# Designing a minibinder against serine O-acetyltransferase

A phenylalanine ringed by leucines and isoleucines marks a helical patch near the N-terminal end of the target, a bacterial serine O-acetyltransferase. All structures and binding effects described here came from computation, not experiment.

Target sequence: MLVKIFFIIRGIYNSSLSRSLFYRLVNYFLYPIYRLIMWSYGSSIPIDSKIKGKLTLPHGLYGIFISRNAQIGTNVTILHHVTIGSVLDENSKLYGYPKIGDNVYIGAGAKVIGNVNIGSGARIGANCVVHVDVPPNCTIVAHAARIIENAK

Starting binder, 91 residues: DDDDDDDDDEEMEKFFKKLAKSEEYRKEKKKGPKSFEDVLNMMYIIMKEFAKFEGMSDKVIKKVEKFVEEKGGKLTLEELVELMRYMVENA

Folding the sequences together gives this model.
Amino acid sequence: MLVKIFFIIRGIYNSSLSRSLFYRLVNYFLYPIYRLIMWSYGSSIPIDSKIKGKLTLPHGLYGIFISRNAQIGTNVTILHHVTIGSVLDENSKLYGYPKIGDNVYIGAGAKVIGNVNIGSGARIGANCVVHVDVPPNCTIVAHAARIIENAK
Amino acid sequence: DDDDDDDDDEEMEKFFKKLAKSEEYRKEKKKGPKSFEDVLNMMYIIMKEFAKFEGMSDKVIKKVEKFVEEKGGKLTLEELVELMRYMVENA
């Protein structure tokens, strides 16, 4: 229900940007609801975030943070606890925001940080911290966990 | 952005003064919110009065009123958001 309402509100917002007479209706009534939904999921997805098309959320909105300036294509799947974050330090090599192509899969807990390009068809493994470009149709994963035998 | 904020504040003050005189608003306010459904109904009333204030046609308002009557005056959050969609699309 709330995830459906989230999508409906974003759709209304995007369709009303050129309709100045009722832009205030959106701001006074829909935006507070949108913020409450974000707050209830512990998430931050700015209502004006640049998501081009279909977005699939298999586990709803839980813990999803998307930077305002991040660009996200169509048919992207985002699991819970994903961060798509900007780097605001102009002195950083990663200064800027992520650009995510079409048909990308982003596994649970993944962090896509800074001025990186995620090629169309890419897959990002769970809990992977991505701070490099990922070529189209490639998969990036975190390091394998280590097994350490307990002392006797 | 004093100028933009000042104009919006003045317009909202005019709206709240007009809203305070609405019989439907006064009646619902007197009941007090006792449930989530009451909160949604109050939002509907305020939204409807705001749309009238902004010059929305009587035809659109009547369609919105008919929809709410058909629900027995008990809107879900999804239904309220769908009403807002209808109003924005027909502005």
């Amino acid at each position: 229900m709330l995830v459906k309402i989230f999508f409906i509100i974003r759709g209304i917002y995007n369709s009303s940007l050129s309709r100045s007479l009722f832009y205030r209706l959106v701001n006074y009534f829909l935006y507070p609801i949108y913020r409450l939904i974000m707050w209830s999921y512990g998430s931050s997805i700015p209502i004006d975030s640049k998501i081009k098309g279909k977005l699939t959320l298999p586990h709803g909105l839980y813990g999803i943070f998307i930077s305002r300036n991040a660009q996200i294509g169509t048919n992207v799947t985002i699991l819970h606890h994903v961060t798509i974050g900007s780097v605001l330090d102009e002195n950083s090599k990663l200064y800027g925001y992520p650009k995510i192509g079409d048909n990308v899969y982003i596994g649970a807990g993944a962090k896509v940080i800074g001025n990186v390009n995620i090629g169309s068809g890419a897959r990002i493994g769970a809990n992977c911290v991505v701070h490099v470009d990922v070529p189209p149709n490639c998969t990036i994963v975190a390091h394998a966990a280590r097994i350490i035998e307990n002392a006797k | 952005d004093d100028d933009d904020d000042d104009d919006d504040d003045e317009e909202m003050e005019k709206f709240f003064k007009k809203l305070a005189k609405s019989e439907e608003y006064r009646k619902e306010k007197k009941k007090g919110p006792k449930s989530f459904e009451d909160v949604l109904n109050m939002m509907y009333i305020i939204m409807k009065e705001f749309a009238k204030f902004e010059g929305m046609s009587d035809k659109v308002i009547k369609k919105v009123e008919k929809f709410v009557e058909e629900k027995g005056g008990k809107l879900t959050l999804e239904e309220l958001v769908e009403l807002m969609r209808y109003m924005v699309e027909n502005a």

At the outset, binder helix 3 lay against target F29, L25 and R24, while helix 5 covered K4, I5, I8, I12 and their neighbours. Each step mutated the working design, the best one so far, and was judged against it.

## Step 1: E11→K/M47→T

The double mutant was predicted to bind more tightly and became the working design. In helix 1, E11 had only grazed target R24, whereas K11 rested on L21, as lysine's long hydrocarbon stem allows. In helix 3, M47 had touched target F29, but the shorter threonine met F22. Binder M84 also gained target V26, while binder V88 lost I12. Neither mutation could be credited alone.

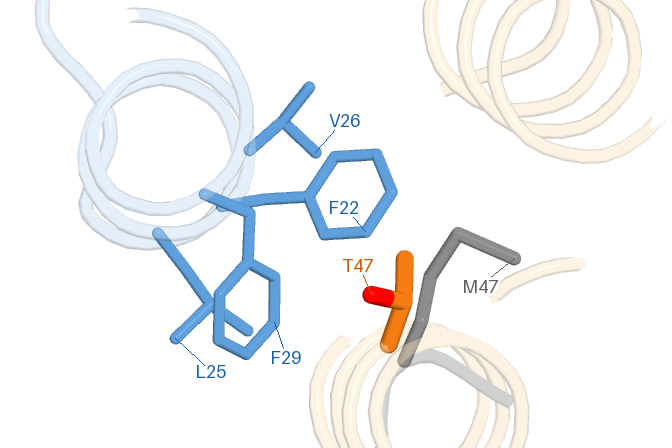
M47→T near target F22, L25, V26 and F29, with the old binder laid onto the new pose (old side chain gray, new orange, target residues blue). These views use one predicted model apiece and draw its polar contacts as dashes; a bond that most other predictions lack is treated as absent in the text.

## Step 2: V81→A

Predicted binding became much weaker, and the mutation was dropped. V81, in helix 5, had nestled against target I5 and I8; with alanine, no reliable complex emerged. Valine's branched side chain probably filled space that a lone methyl group could not.

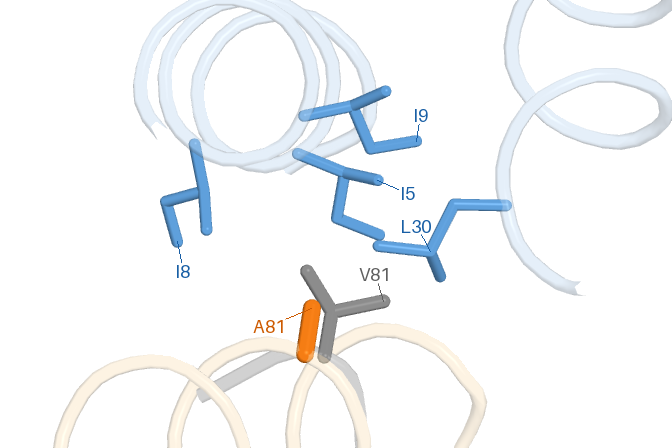
V81→A laid onto the earlier pose, with target I5, I8, I9 and L30.

## Step 3: K18→A/V81→A

This pair was also predicted to bind far more weakly, and its placement was uncertain. K18, in helix 1, had made no lasting target contact. Losing valine's fit against I5 and I8 was enough to explain the result, leaving the effect of K18→A unknown.

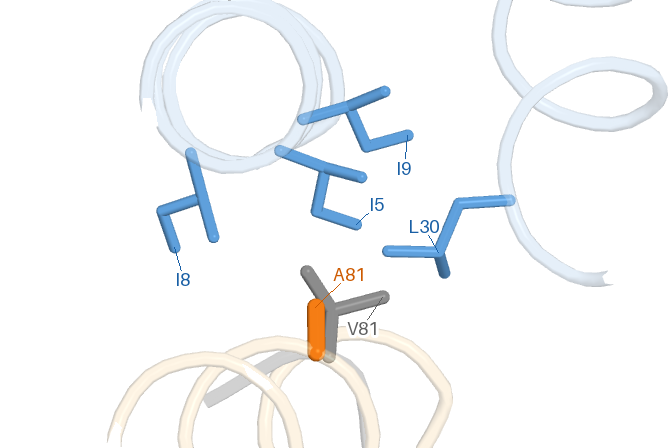
V81→A with target I5, I8, I9 and L30.

## Step 4: M43→G

With glycine here, the binder was predicted to bind much more weakly and had no dependable position on the target. M43, in helix 3, had leaned on target F29. Glycine removed that nonpolar surface and may also have loosened the helix.

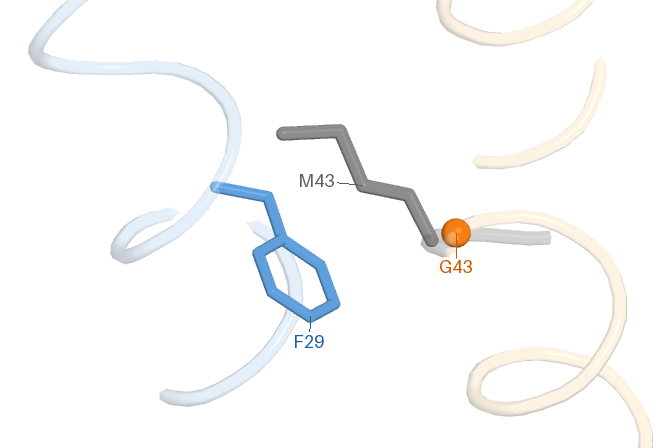
M43→G laid onto the earlier pose, beside target F29.

## Step 5: V39→Y/V81→A

Far weaker binding was again predicted, with no trustworthy arrangement of the proteins. V39, in helix 3, had lacked a steady target contact. Any effect of the bulkier tyrosine was masked by V81→A, which again removed bulk beside I5 and I8.

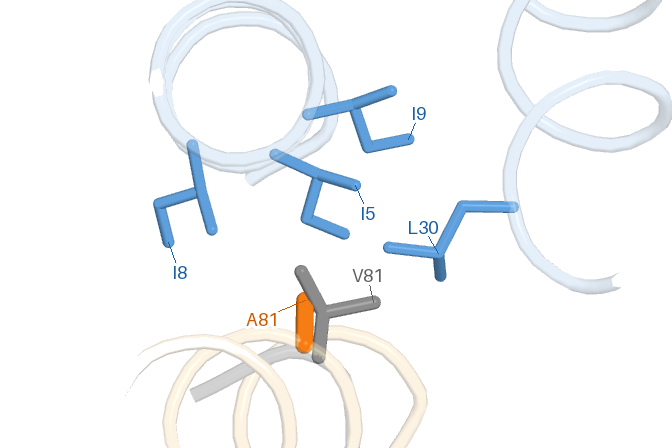
V81→A near target I5, I8, I9 and L30.

## Step 6: M12→E

The variant was predicted to bind more weakly and was set aside. M12, in helix 1, had rested on target L21, but glutamate held no stable contact, even with R24 nearby. A carboxylate presumably suited the leucine poorly. Elsewhere, binder V88 regained target I12 and binder M87 lost F22.

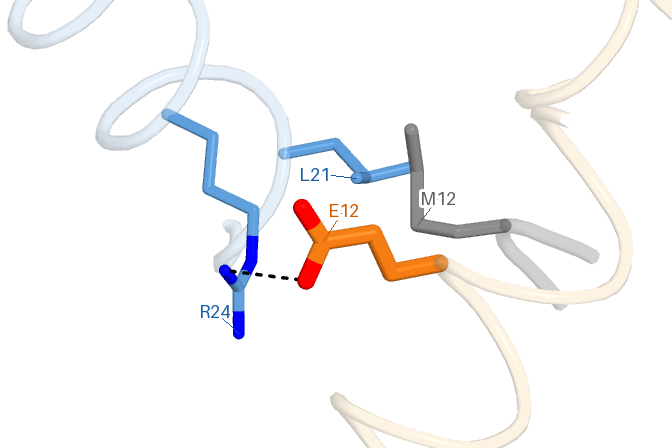
M12→E with target L21 and R24.

## Step 7: M43→V

Valine weakened predicted binding, though less than glycine had. Like methionine, it touched target F29, so the contacts alone did not explain the loss. A short, branched side chain may have fitted the ring less well or been less comfortable in a helix.

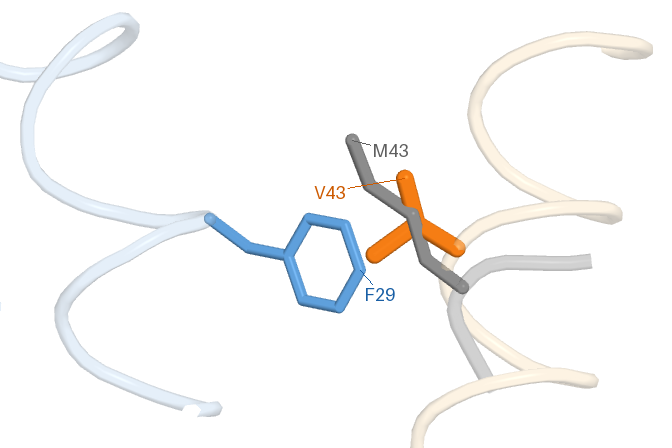
M43→V beside target F29.

## Step 8: N41→M

This mutant was predicted to bind more tightly and was carried forward. Neither residue at this helix 3 position touched the target consistently, so the interface offered no explanation. Methionine favors helices more than asparagine does and may have steadied the binder.

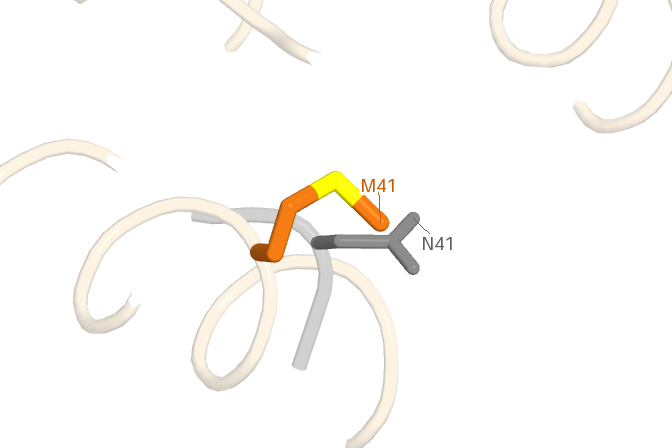
N41→M, with no target residue close enough to be drawn.

## Step 9: A51→R/E82→D

Together these were predicted to weaken binding greatly, and no credible complex formed. A51, in helix 3, had sat against target F22, while E82, in helix 5, had formed a salt bridge with K4 and touched I8. Arginine may have crowded the ring, or the shorter aspartate may have fallen short of K4; the causes could not be separated.

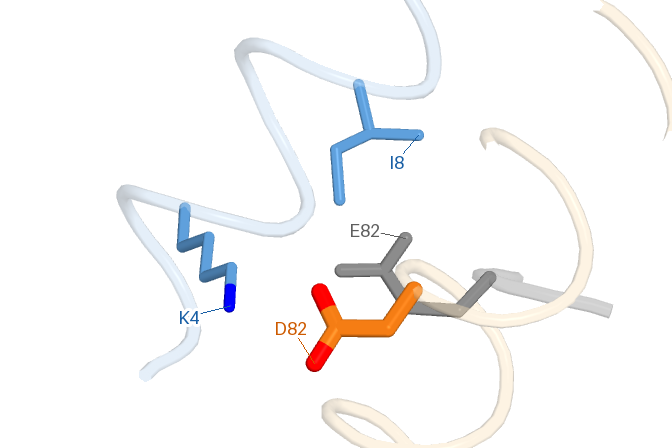
E82→D laid onto the earlier pose, with target K4 and I8.

## Step 10: M43→S/E82→N

The prediction was for much weaker binding. Serine still touched target F29 but offered little nonpolar surface. Uncharged N82 lost the salt bridge to K4 and only brushed I8. Either mutation, or both, could have been responsible.

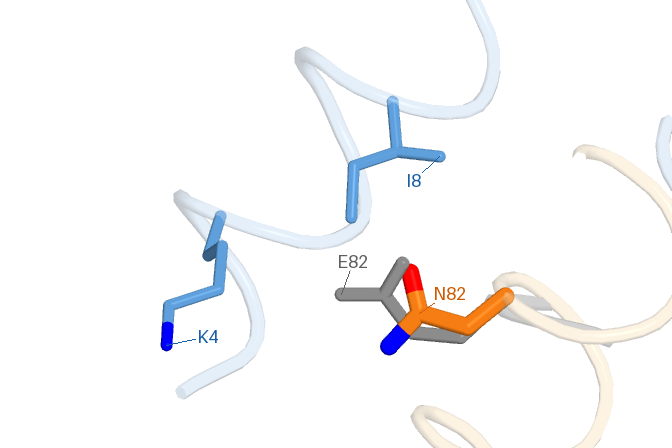
E82→N with target K4 and I8.

## Step 11: A51→G

Removing one methyl group left the binder predicted to bind far more weakly, with no well-defined placement. Alanine had touched target F22, and glycine probably sacrificed both that contact and some helix stability.

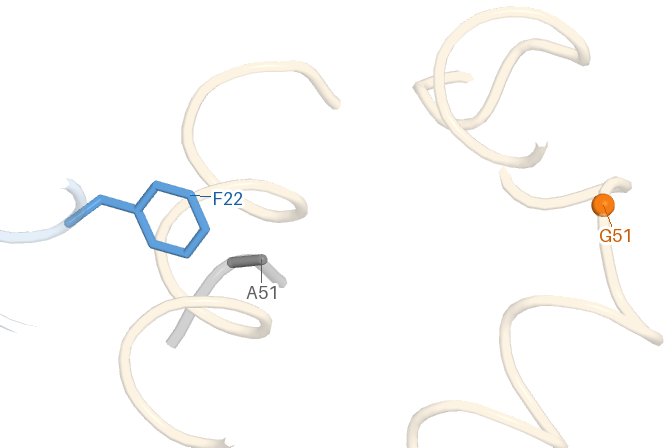
A51→G laid onto the earlier pose, beside target F22.

## Step 12: L80→F

Phenylalanine was predicted to make the binder bind much more tightly, and it entered the working design. L80, in helix 5, had made no steady target contact, whereas F80 reached L30 and I33. The larger ring apparently covered nonpolar surface that leucine had left unused, outweighing binder M84's loss of target V26 and F29.

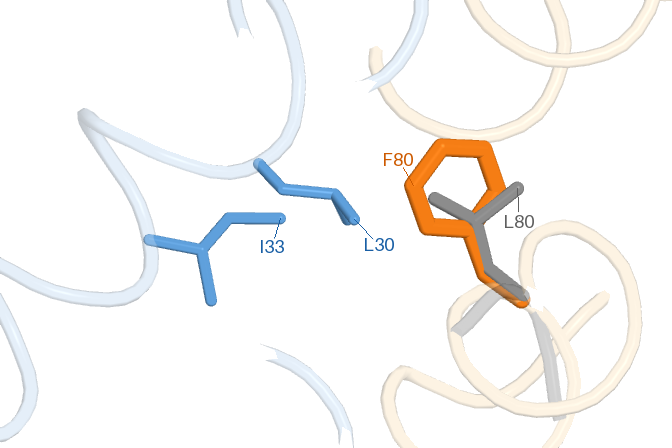
L80→F with target L30 and I33.

## Step 13: V39→Y

On its own, this mutation was predicted to weaken binding and was not kept. Valine had stayed clear of the target, and tyrosine merely skimmed F29. The added bulk may have disturbed the binder's own packing for little return.

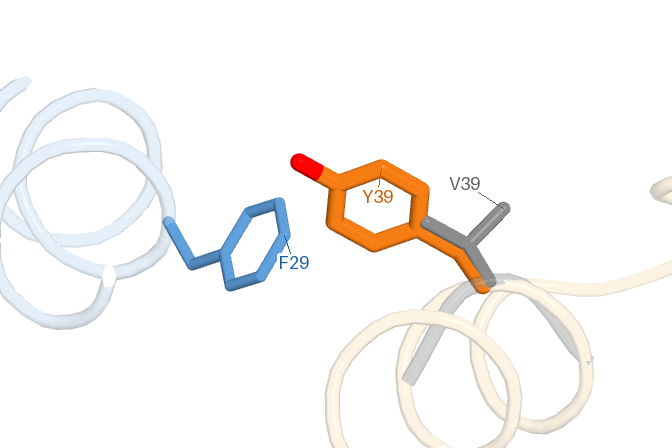
V39→Y near target F29.

## Step 14: V39→Y/V81→A

In the updated working design, this pair was predicted to bind far more weakly. Y39 again just grazed target F29. V81 had contacted I5, I8 and I9, but alanine kept only I8. Binder F80 also lost target I33, although binder M84 regained V26. The drop exceeded that from V39→Y alone, again pointing to the valine at 81.

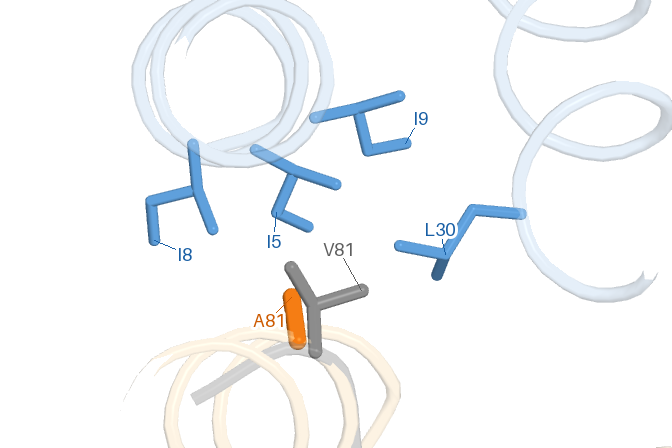
V81→A alongside target I5, I8, I9 and L30.

## Step 15: F36→M

Predicted binding was essentially unchanged, so F36 stayed. Neither side chain at this helix 3 position engaged the target steadily. Binder V88 gained a backbone hydrogen bond to target Y23, while binder E78 lost its nonpolar contact with K4.

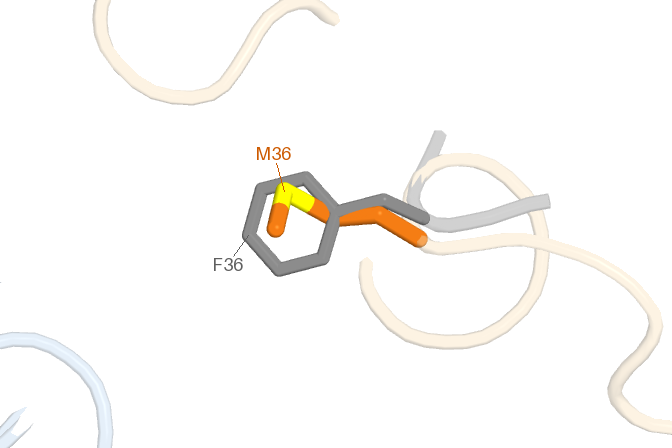
F36→M, with no target residue near enough to be drawn.

## The final design

The best design came from step 12 and carried E11→K/N41→M/M47→T/L80→F. It was predicted to bind much more tightly than the starting binder, with a confidently modelled interface.

Final sequence: DDDDDDDDDEKMEKFFKKLAKSEEYRKEKKKGPKSFEDVLMMMYIITKEFAKFEGMSDKVIKKVEKFVEEKGGKLTLEEFVELMRYMVENA

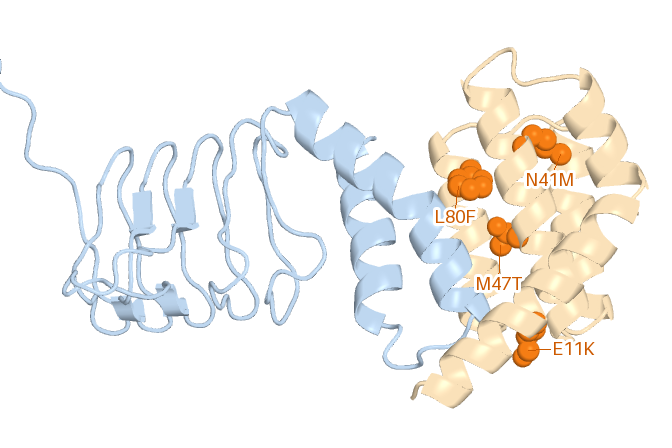
The final complex, with the target pale blue, the binder pale orange and side chains that differ from the start as orange spheres.

## What the target wanted

The predictions favored close nonpolar packing. In binder helix 5, that meant branched V81 against target I5, I8 and I9, and aromatic F80 against L30 and I33. In helix 3, it meant long, flexible M43 on target F29 and small A51 on F22, a ring also contacted by binder T47, F50 and M56. In helix 1, nonpolar M12 suited target L21. Binder E78 and E82 formed salt bridges with target K4, and binder D8 with R24, although none was tested in isolation. Away from the interface, methionine was preferred to asparagine at binder position 41.

The predictions disfavored shortening V81 or M43, placing glycine at 43 or 51, putting glutamate at 12, and adding tyrosine at 39. Extra bulk paid off at position 80, where it lay against hydrophobic target side chains.